Side-chain changes in a minibinder against a CCA-adding enzyme domain

An isoleucine on a target helix stands out at this site, touched from two different helices of the starting binder. The target is a CCA-adding enzyme C-terminal domain-containing protein from Chloroflexota, and the binder has 88 residues. All structures and outcomes are computed rather than measured, with each effect drawn from comparing how predicted interfaces score.

Target sequence: MKRLNPPAKLTRVVKDTARLKLHLPLLNNPSLKPSEIYYFLQEYAPLAIKANIIAEDEPMIRQHLELFFSKLRYVKPCLNGEELQRLGIPAGTKLGEILEILHKARLDGEVTTKDDEEKLAQRLKP

Starting binder: SNRRRKERVYDIVKRVFERAGRRTGGGRDRYARKLKKLEKLVEDEDVDSEDFRLLAVAVVVVIAALGDISIEEALEFLEEFEEEIEED

Predicted structure:
Amino acid sequence: MKRLNPPAKLTRVVKDTARLKLHLPLLNNPSLKPSEIYYFLQEYAPLAIKANIIAEDEPMIRQHLELFFSKLRYVKPCLNGEELQRLGIPAGTKLGEILEILHKARLDGEVTTKDDEEKLAQRLKP
Amino acid sequence: SNRRRKERVYDIVKRVFERAGRRTGGGRDRYARKLKKLEKLVEDEDVDSEDFRLLAVAVVVVIAALGDISIEEALEFLEEFEEEIEED
């Protein structure tokens, strides 16, 4: 006798799979930026995204799901909060806002190196 | 073993996909391609059997919601699936 899945995990995956399926037409848009794809998909369980990749027949929708699953969900800023504070950005709301801007810029390819991130963070300092 | 547990679930899902493929126009080729994607996950050692089982249920839910299988067929899958997860 082996109890395989906690009820909460199964419920979450099934619920997310269904919710995502209902909203997939929003991904059928060739003008979406990687950051927009990220923000749309980041709340769904990875297995729910994978299930929709397997089931989806529309190539553009599947391509956006695959981009998130294989690449975007792993994208993070190079700079962390401690490093931003050393650059003179105070802890609190402003630091969080700057981290979000750096993350979006990296997702969209607007910064590609840690040095580029530092330059952007310097421009955003209060 | 992890692979053998995935193979047992895969066999159940394969029957679901074959029914869905027969019921829809052009569906045999589409579902064969989808089935091949699942088959690769059986062989992928980084995918454990618990995740594969959750994925299998999630995919069947989508197929049933699309109407490619009947509610009765979805229930039959869930009964077979439940029996598999109770195995040693």
């Amino acid at each position: 006798m082996k109890r395989l899945n906690p009820p909460a995990k199964l419920t979450r995956v099934v619920k997310d799979t269904a919710r995502l399926k209902l909203h997939l037409p929003l991904l059928n848009n060739p003008s979406l930026k990687p950051s927009e794809i990220y923000y749309f998909l980041q709340e769904y369980a990875p297995l729910a995204i994978k299930a929709n990749i397997i089931a989806e027949d529309e190539p553009m929708i599947r391509q956006h799901l695959e981009l998130f699953f294989s690449k975007l969900r792993y994208v993070k800023p190079c700079l962390n909060g401690e490093e931003l504070q050393r650059l003179g950005i105070p802890a609190g709301t402003k630091l969080g806002e700057i981290l979000e801007i750096l993350h979006k810029a990296r997702l969209d390819g607007e910064v590609t190196t840690k040095d580029d991130e530092e330059k952007l963070a310097q421009r955003l300092k209060p | 073993s992890n692979r053998r547990r995935k193979e047992r679930v895969y066999d159940i899902v394969k029957r679901v996909f074959e029914r869905a493929g027969r019921r829809t126009g052009g569906g045999r080729d589409r579902y064969a391609r989808k089935l091949k994607k699942l088959e690769k996950l059986v062989e992928d050692e980084d995918v454990d059997s618990e995740d594969f089982r959750l994925l299998a249920v999630a995919v069947v839910v989508v197929i049933a919601a699309l109407g490619d299988i009947s509610i009765e067929e979805a229930l039959e899958f869930l009964e077979e699936f439940e029996e598999e997860i109770e195995e040693d």

That isoleucine is target I54. Binder helix 3 lies across a largely nonpolar patch that includes target L10, L47, A51, I54 and A55, while helix 2 reaches target K50, I54 and D57. Below, target residues are labelled as such and all others belong to the binder. Each candidate is built from the running best, initially the starting binder, and compared with it.

(1) N2->D + I69->V changes a helix 1 residue and a loop residue, neither in steady contact with the target. The candidate scores above the start and becomes the running best. The new residues make no steady contact either, but R33 takes over from R30 in pairing with target D57 and hydrogen-bonds to the backbone of target I54 and E56. Any benefit is presumably indirect.

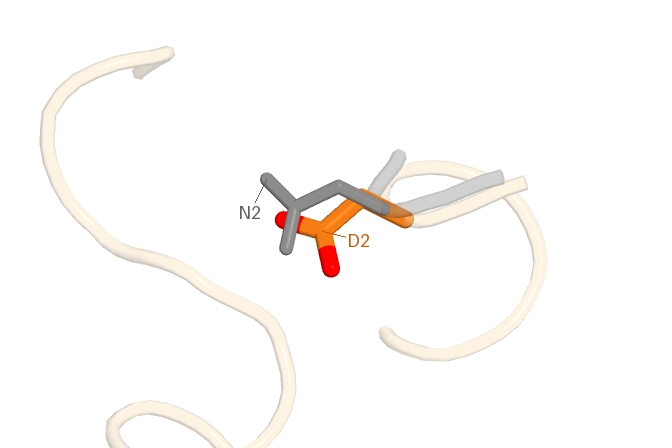
N2->D, with no target residue near enough to draw; close-ups show old side chains in gray, new ones in orange and target residues in blue. In every panel, a dashed line is a polar contact in that particular model; some don't hold up in repeat predictions, and the text doesn't count them.

(2) V59->M + E82->W replaces a helix 3 valine resting on target A51 and I54, and a helix 4 glutamate with no steady contact. A much weaker binder is expected, and the candidate is dropped. M59 keeps the same partners and W82 reaches target L10, but L38 loses target I54. Either larger side chain may disturb the fit.

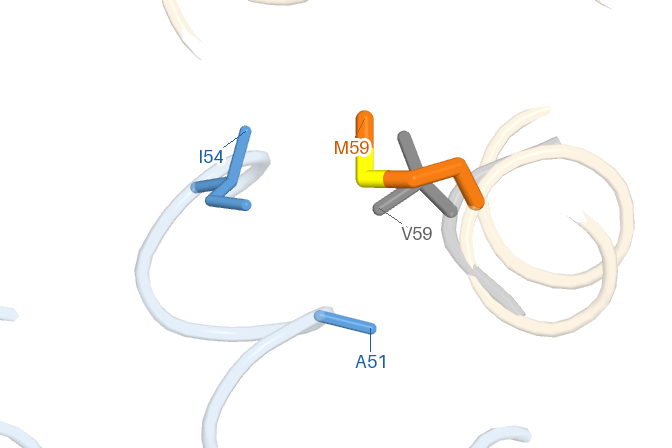
V59->M beside target A51 and I54.

(3) L55->V + E86->P alters a helix 3 leucine lying against target K50, A51 and I54, and a helix 4 glutamate that grazes target R3. The pair is expected to hurt and is not kept. V55 touches target L47 and K50 but misses A51 and I54, and P86 has no steady contact. Valine may be too short here, though proline could also unsettle helix 4.

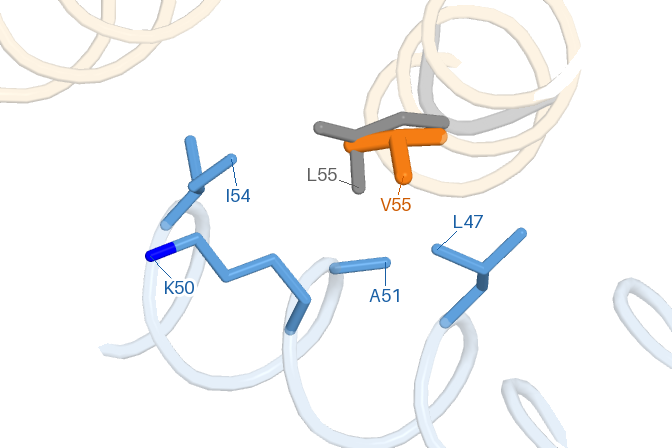
L55->V with target L47, K50, A51 and I54.

(4) R30->K + L41->W changes two helix 2 residues: R30 now has no steady partner, and L41 leans on target K50. This candidate scores above the running best and replaces it. In a shifted pose, K30 forms a salt bridge with target D57, W41 spans target K50 and F69, and K34 bonds to the backbone of target I54 as R33 lets go. The broad tryptophan ring plausibly covers more nonpolar surface, although its effect is not isolated.

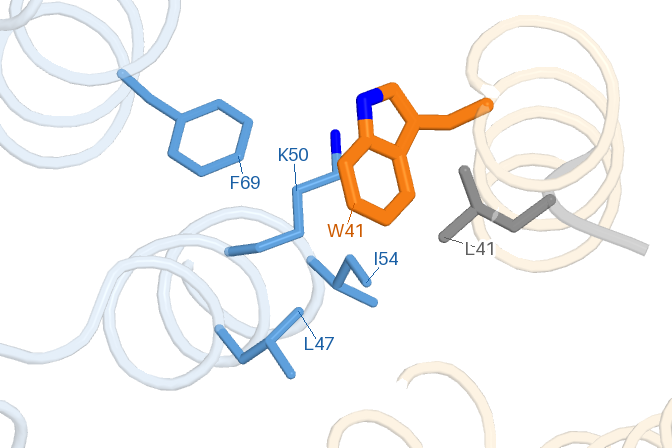
L41->W with target L47, K50, I54 and F69.

(5) L54->T shortens a helix 3 residue that touches target K9, L10 and L47. The result is expected to be a stronger binder and is carried forward. T54 keeps target L10 and L47 and trades target K9 for V13. A compact side chain that branches close to the backbone may fit this spot better than leucine.

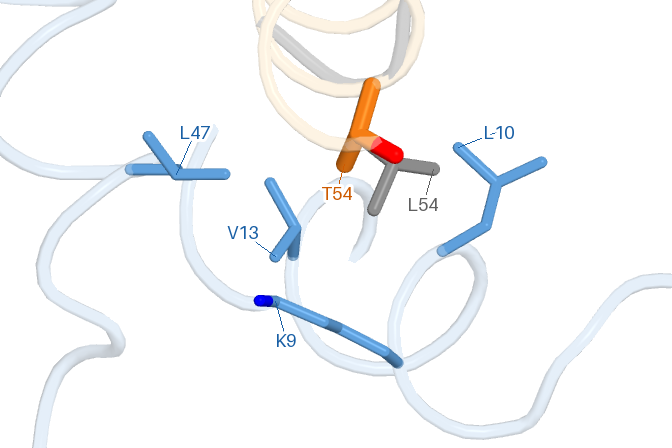
L54->T among target K9, L10, V13 and L47.

(6) E50->Y + I71->V replaces a helix 3 glutamate that brushes target P7 and a helix 4 isoleucine with no steady contact. The candidate scores far below the running best and is discarded. No reliable bound arrangement is predicted, so contacts cannot show which change is responsible.

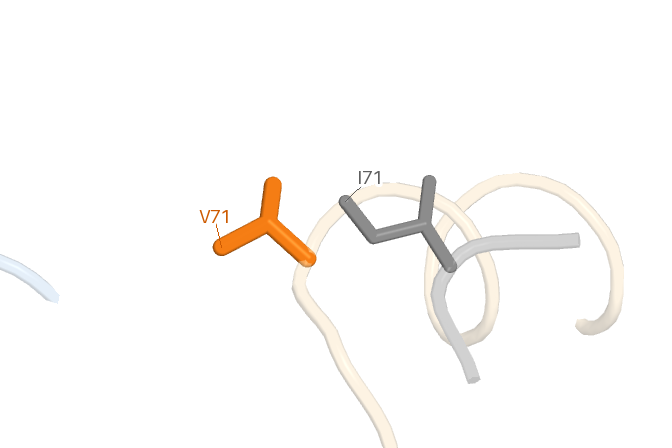
I71->V, laid onto the earlier design's pose, with no target residue near enough to draw.

(7) K37->E + V62->L + L66->P changes a helix 2 lysine without a steady partner and two helix 3 residues that both touch target K21 and A55. It scores about level with the running best, which stays. The pose shifts, E37 pairs with target R62 while sitting near the like charge of target E66, and L62 adds target T17, A51 and N52. P66 loses contact, so gains and losses may cancel.

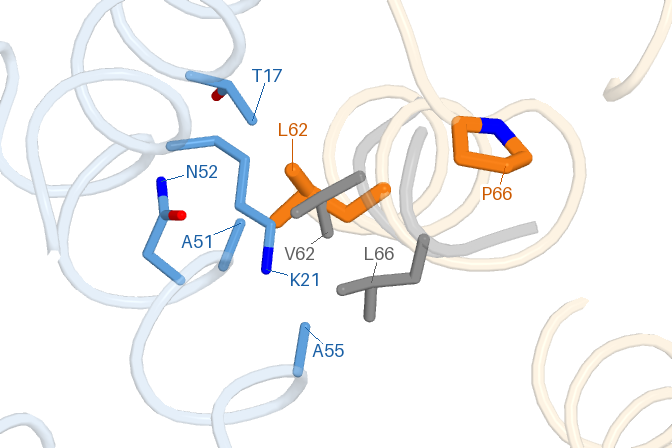
V62->L + L66->P with target T17, K21, A51, N52 and A55.

(8) L55->E + A58->Q acts on the middle of helix 3, where L55 meets target K50, A51 and I54 and A58 meets target T17. The changes are expected to hurt badly and are rejected. The binder has no dependable predicted placement. Burying a charge against nonpolar residues is likely costly, as is fitting glutamine into the space of an alanine.

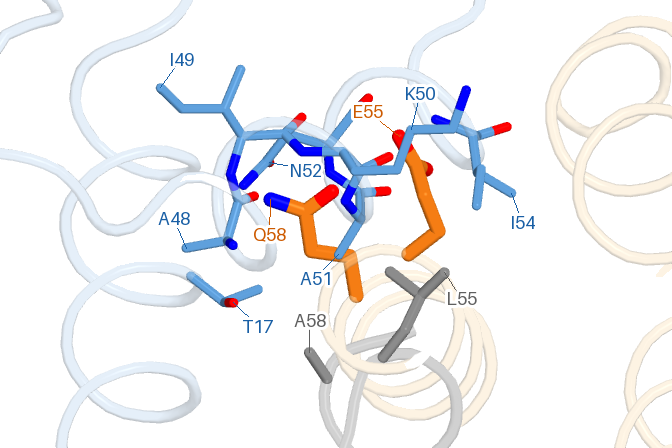
L55->E + A58->Q, laid onto the earlier design's pose, with target T17, K50, A51, I54 and neighbors.

(9) E50->Y alone replaces the glutamate that lightly touches target P7. It scores far below the running best and is set aside. Again the bound arrangement is uncertain, so this change suffices to account for candidate 6. The slight original contact does not explain so large an effect.

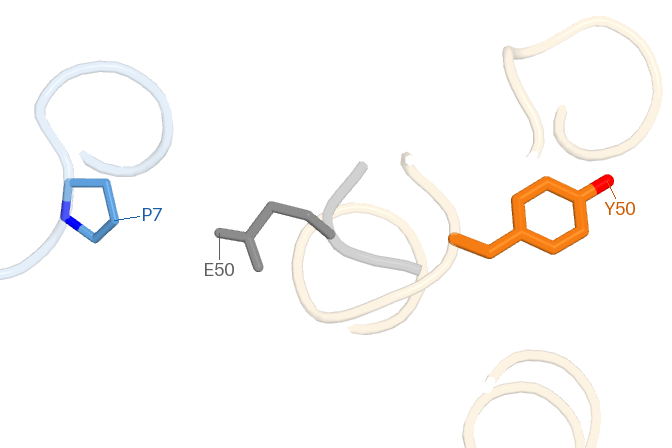
E50->Y, laid onto the earlier design's pose, near target P7.

(10) R53->Q + L66->V changes two helix 3 residues, one grazing target L10 and the other resting on target K21 and A55. Essentially no difference is expected, and the running best stands. Q53 has no steady contact and V66 only skims target K21, suggesting that the original contacts contribute little.

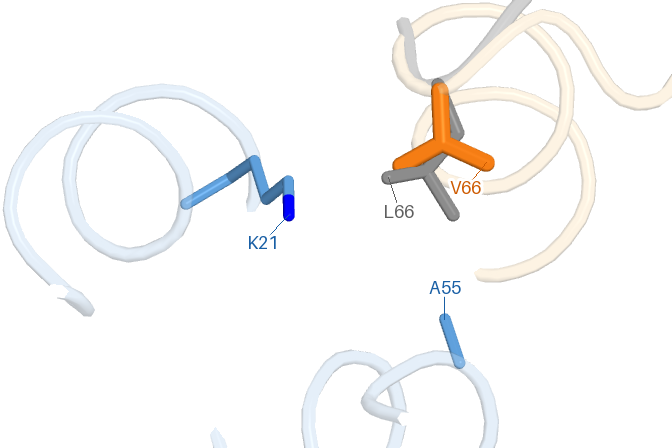
L66->V near target K21 and A55.

(11) K34->R + W41->Q + E86->Y replaces the lysine that engages target D57 and the backbone of target I54, the tryptophan on target K50 and F69, and a glutamate with no steady contact. This is expected to be a far weaker binder and is not retained. The prediction finds no trustworthy pose. Losing the aromatic ring is a plausible cause, but the three changes cannot be separated.

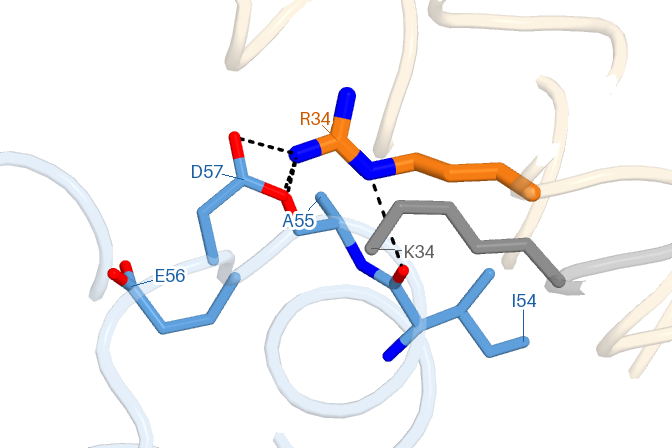
K34->R with target I54, A55, E56 and D57.

(12) A58->G removes the methyl group that sits against target T17. The candidate scores below the running best, so alanine stays. G58 makes only faint contact with target T17 and A51. Glycine probably leaves a small gap and makes helix 3 less stable.

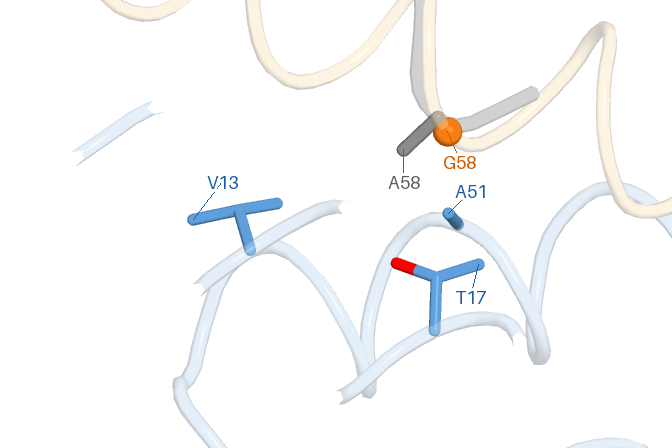
A58->G with target V13, T17 and A51.

(13) K30->R + I85->V changes the lysine paired with target D57 and a helix 4 isoleucine lacking steady contact. The candidate scores about the same and is not adopted. R30 preserves the salt bridge, and V85 touches target R3. Either positive residue seems to serve at position 30.

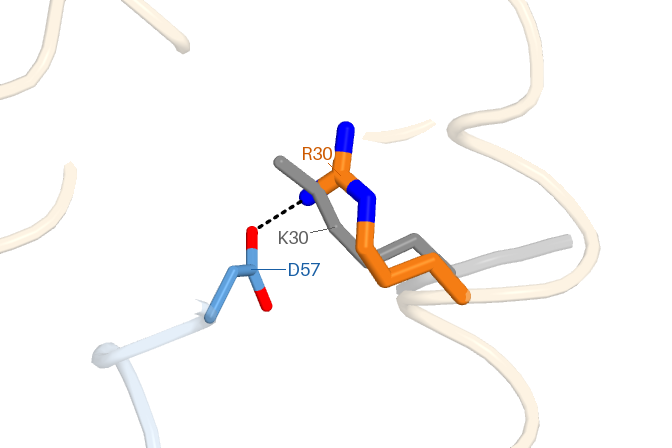
K30->R beside target D57.

(14) K37->E + I71->V + L78->Y changes one residue in helix 2 and two in helix 4, none steadily touching the target. Together they are expected to help, and all enter the running best. E37 forms a salt bridge with target R62, though near target E66, while Y78 brushes target P6 and L10 and V71 remains out of contact. The charge pairing may contribute, but it also appeared in candidate 7 without a net gain.

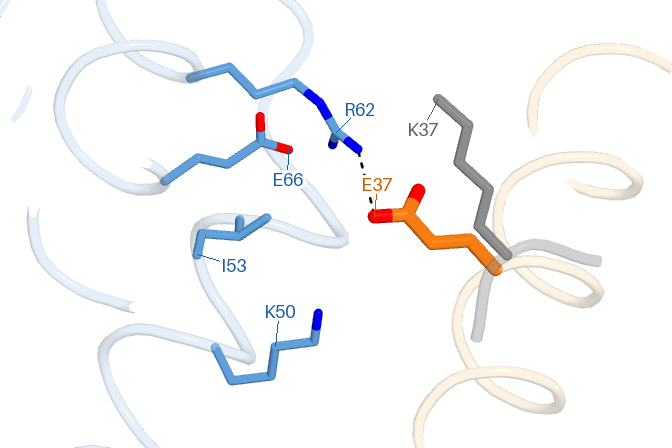
K37->E with target K50, I53, R62 and E66.

(15) L38->F + D88->V replaces a helix 2 leucine lying on target I54 and the terminal aspartate, which has no steady partner. The pair scores far below the running best and is dropped. F38 still touches target I54 and V88 makes no steady contact. However, K30 loses its salt bridge to target D57 and K34 its backbone bond to target I54, with R33 stepping in. The bulkier ring may displace helix 2.

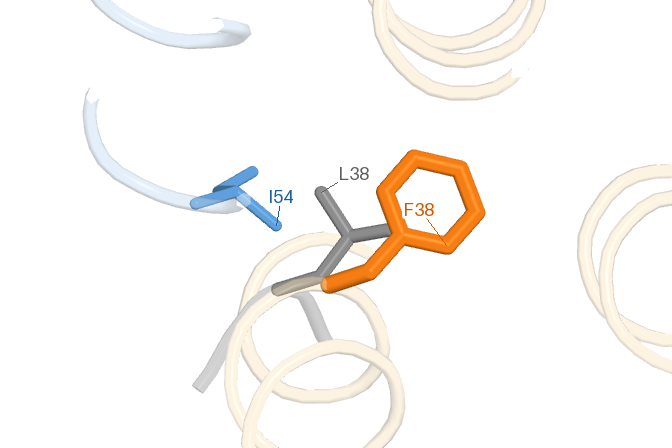
L38->F against target I54.

(16) V62->L + L66->N revisits helix 3, where V62 touches target K21 and A55 and L66 touches target K21. A stronger binder is expected, and it becomes the running best. L62 extends to target T17, A51 and N52, and N66 hydrogen-bonds to target K21. Leucine had the same partners in candidate 7, so the gain may depend on combining fuller packing with a polar partner for the lysine.

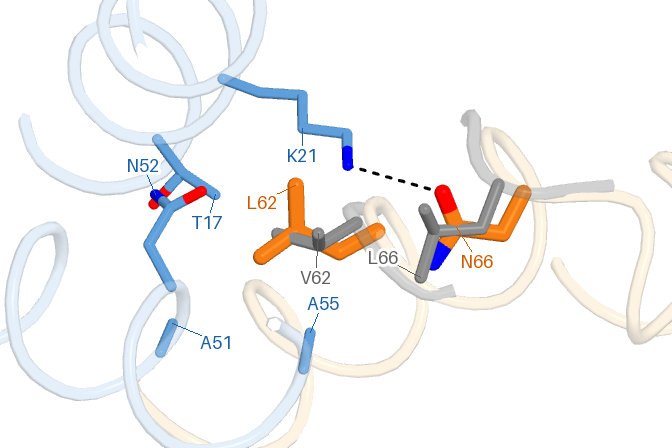
V62->L + L66->N with target T17, K21, A51, N52 and A55.

(17) E50->Y + N66->P replaces a glutamate now without steady contact and the asparagine bonded to target K21. The candidate scores far below the running best and is discarded. Neither new residue holds a steady contact, although helix 4 gains some with target P6 and V14. The lost hydrogen bond may add to the unexplained penalty already seen for Y50.

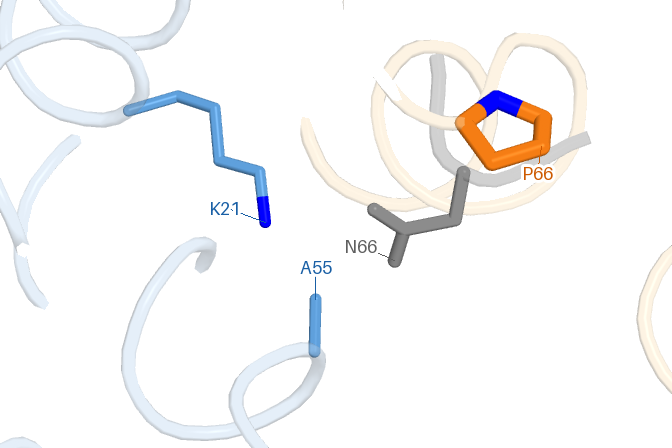
N66->P near target K21 and A55.

(18) E37->Q + T54->I + I85->D changes the partner of target R62, the threonine on target L10, V13 and L47, and an isoleucine now touching target R3. The expected effect is neutral, leaving the running best in place. Q37 loses the salt bridge but also the repulsion from target E66, and D85 loses contact. Binder I54, branched like threonine, keeps its partners and adds target K9. These effects may be small or may offset one another.

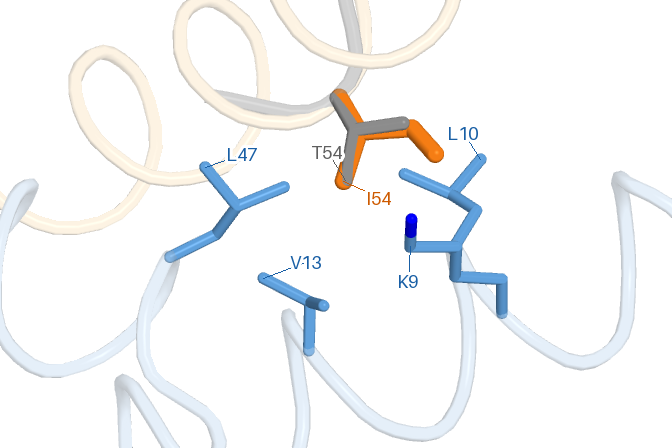
T54->I among target K9, L10, V13 and L47.

(19) R5->L + N66->P changes a helix 1 arginine with no steady contact and the asparagine that engages target K21. The changes are expected to hurt and are not kept. Neither L5 nor P66 steadily touches the target, though V71 reaches target K15. Proline removes the hydrogen bond and may distort helix 3, but a role for L5 is not excluded.

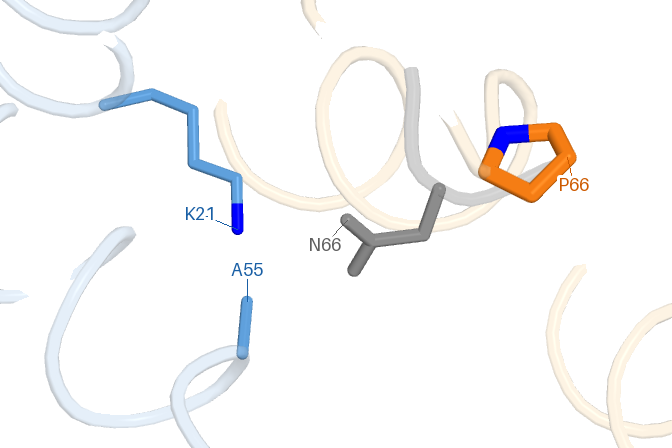
N66->P with target K21 and A55.

The best design overall is candidate 16, which scores far above the start and has a confidently predicted interface. It carries N2->D + R30->K + K37->E + L41->W + L54->T + V62->L + L66->N + I69->V + I71->V + L78->Y.

Final binder: SDRRRKERVYDIVKRVFERAGRRTGGGRDKYARKLKELEKWVEDEDVDSEDFRTLAVAVVVLIAANGDVSVEEALEFYEEFEEEIEED

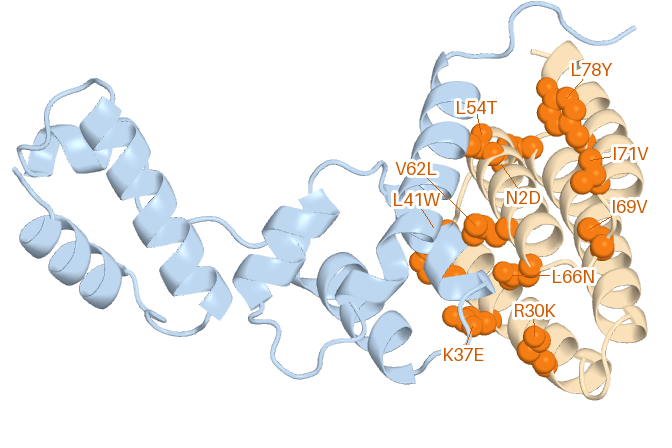
The final complex, with the target in pale blue, the binder in pale orange and side chains that differ from the start as orange spheres.

The predictions favor a closely fitted, mostly nonpolar helix 3. Target I54 is covered by L55 and V59, with L38 from helix 2. Position 54 suits a compact branched residue against target L10, V13 and L47, position 58 suits alanine against target T17, and leucine at 62 fills the space around target A51 and A55. A large aromatic at 41 covers target K50 and F69.

Around this core, the favored design supplies complementary polar groups: positive residues at 30 and 34 for target D57, D51 for target K9, and N66 for target K21. E37 pairs with target R62 but appears replaceable.

The clearest changes to avoid are tyrosine at 50 and glycine at 58, each predicted to hurt on its own. Combined changes also argue, less firmly, against extra bulk at 38, 58 or 59, a shorter or charged residue at 55, loss of the ring at 41, and proline at 66.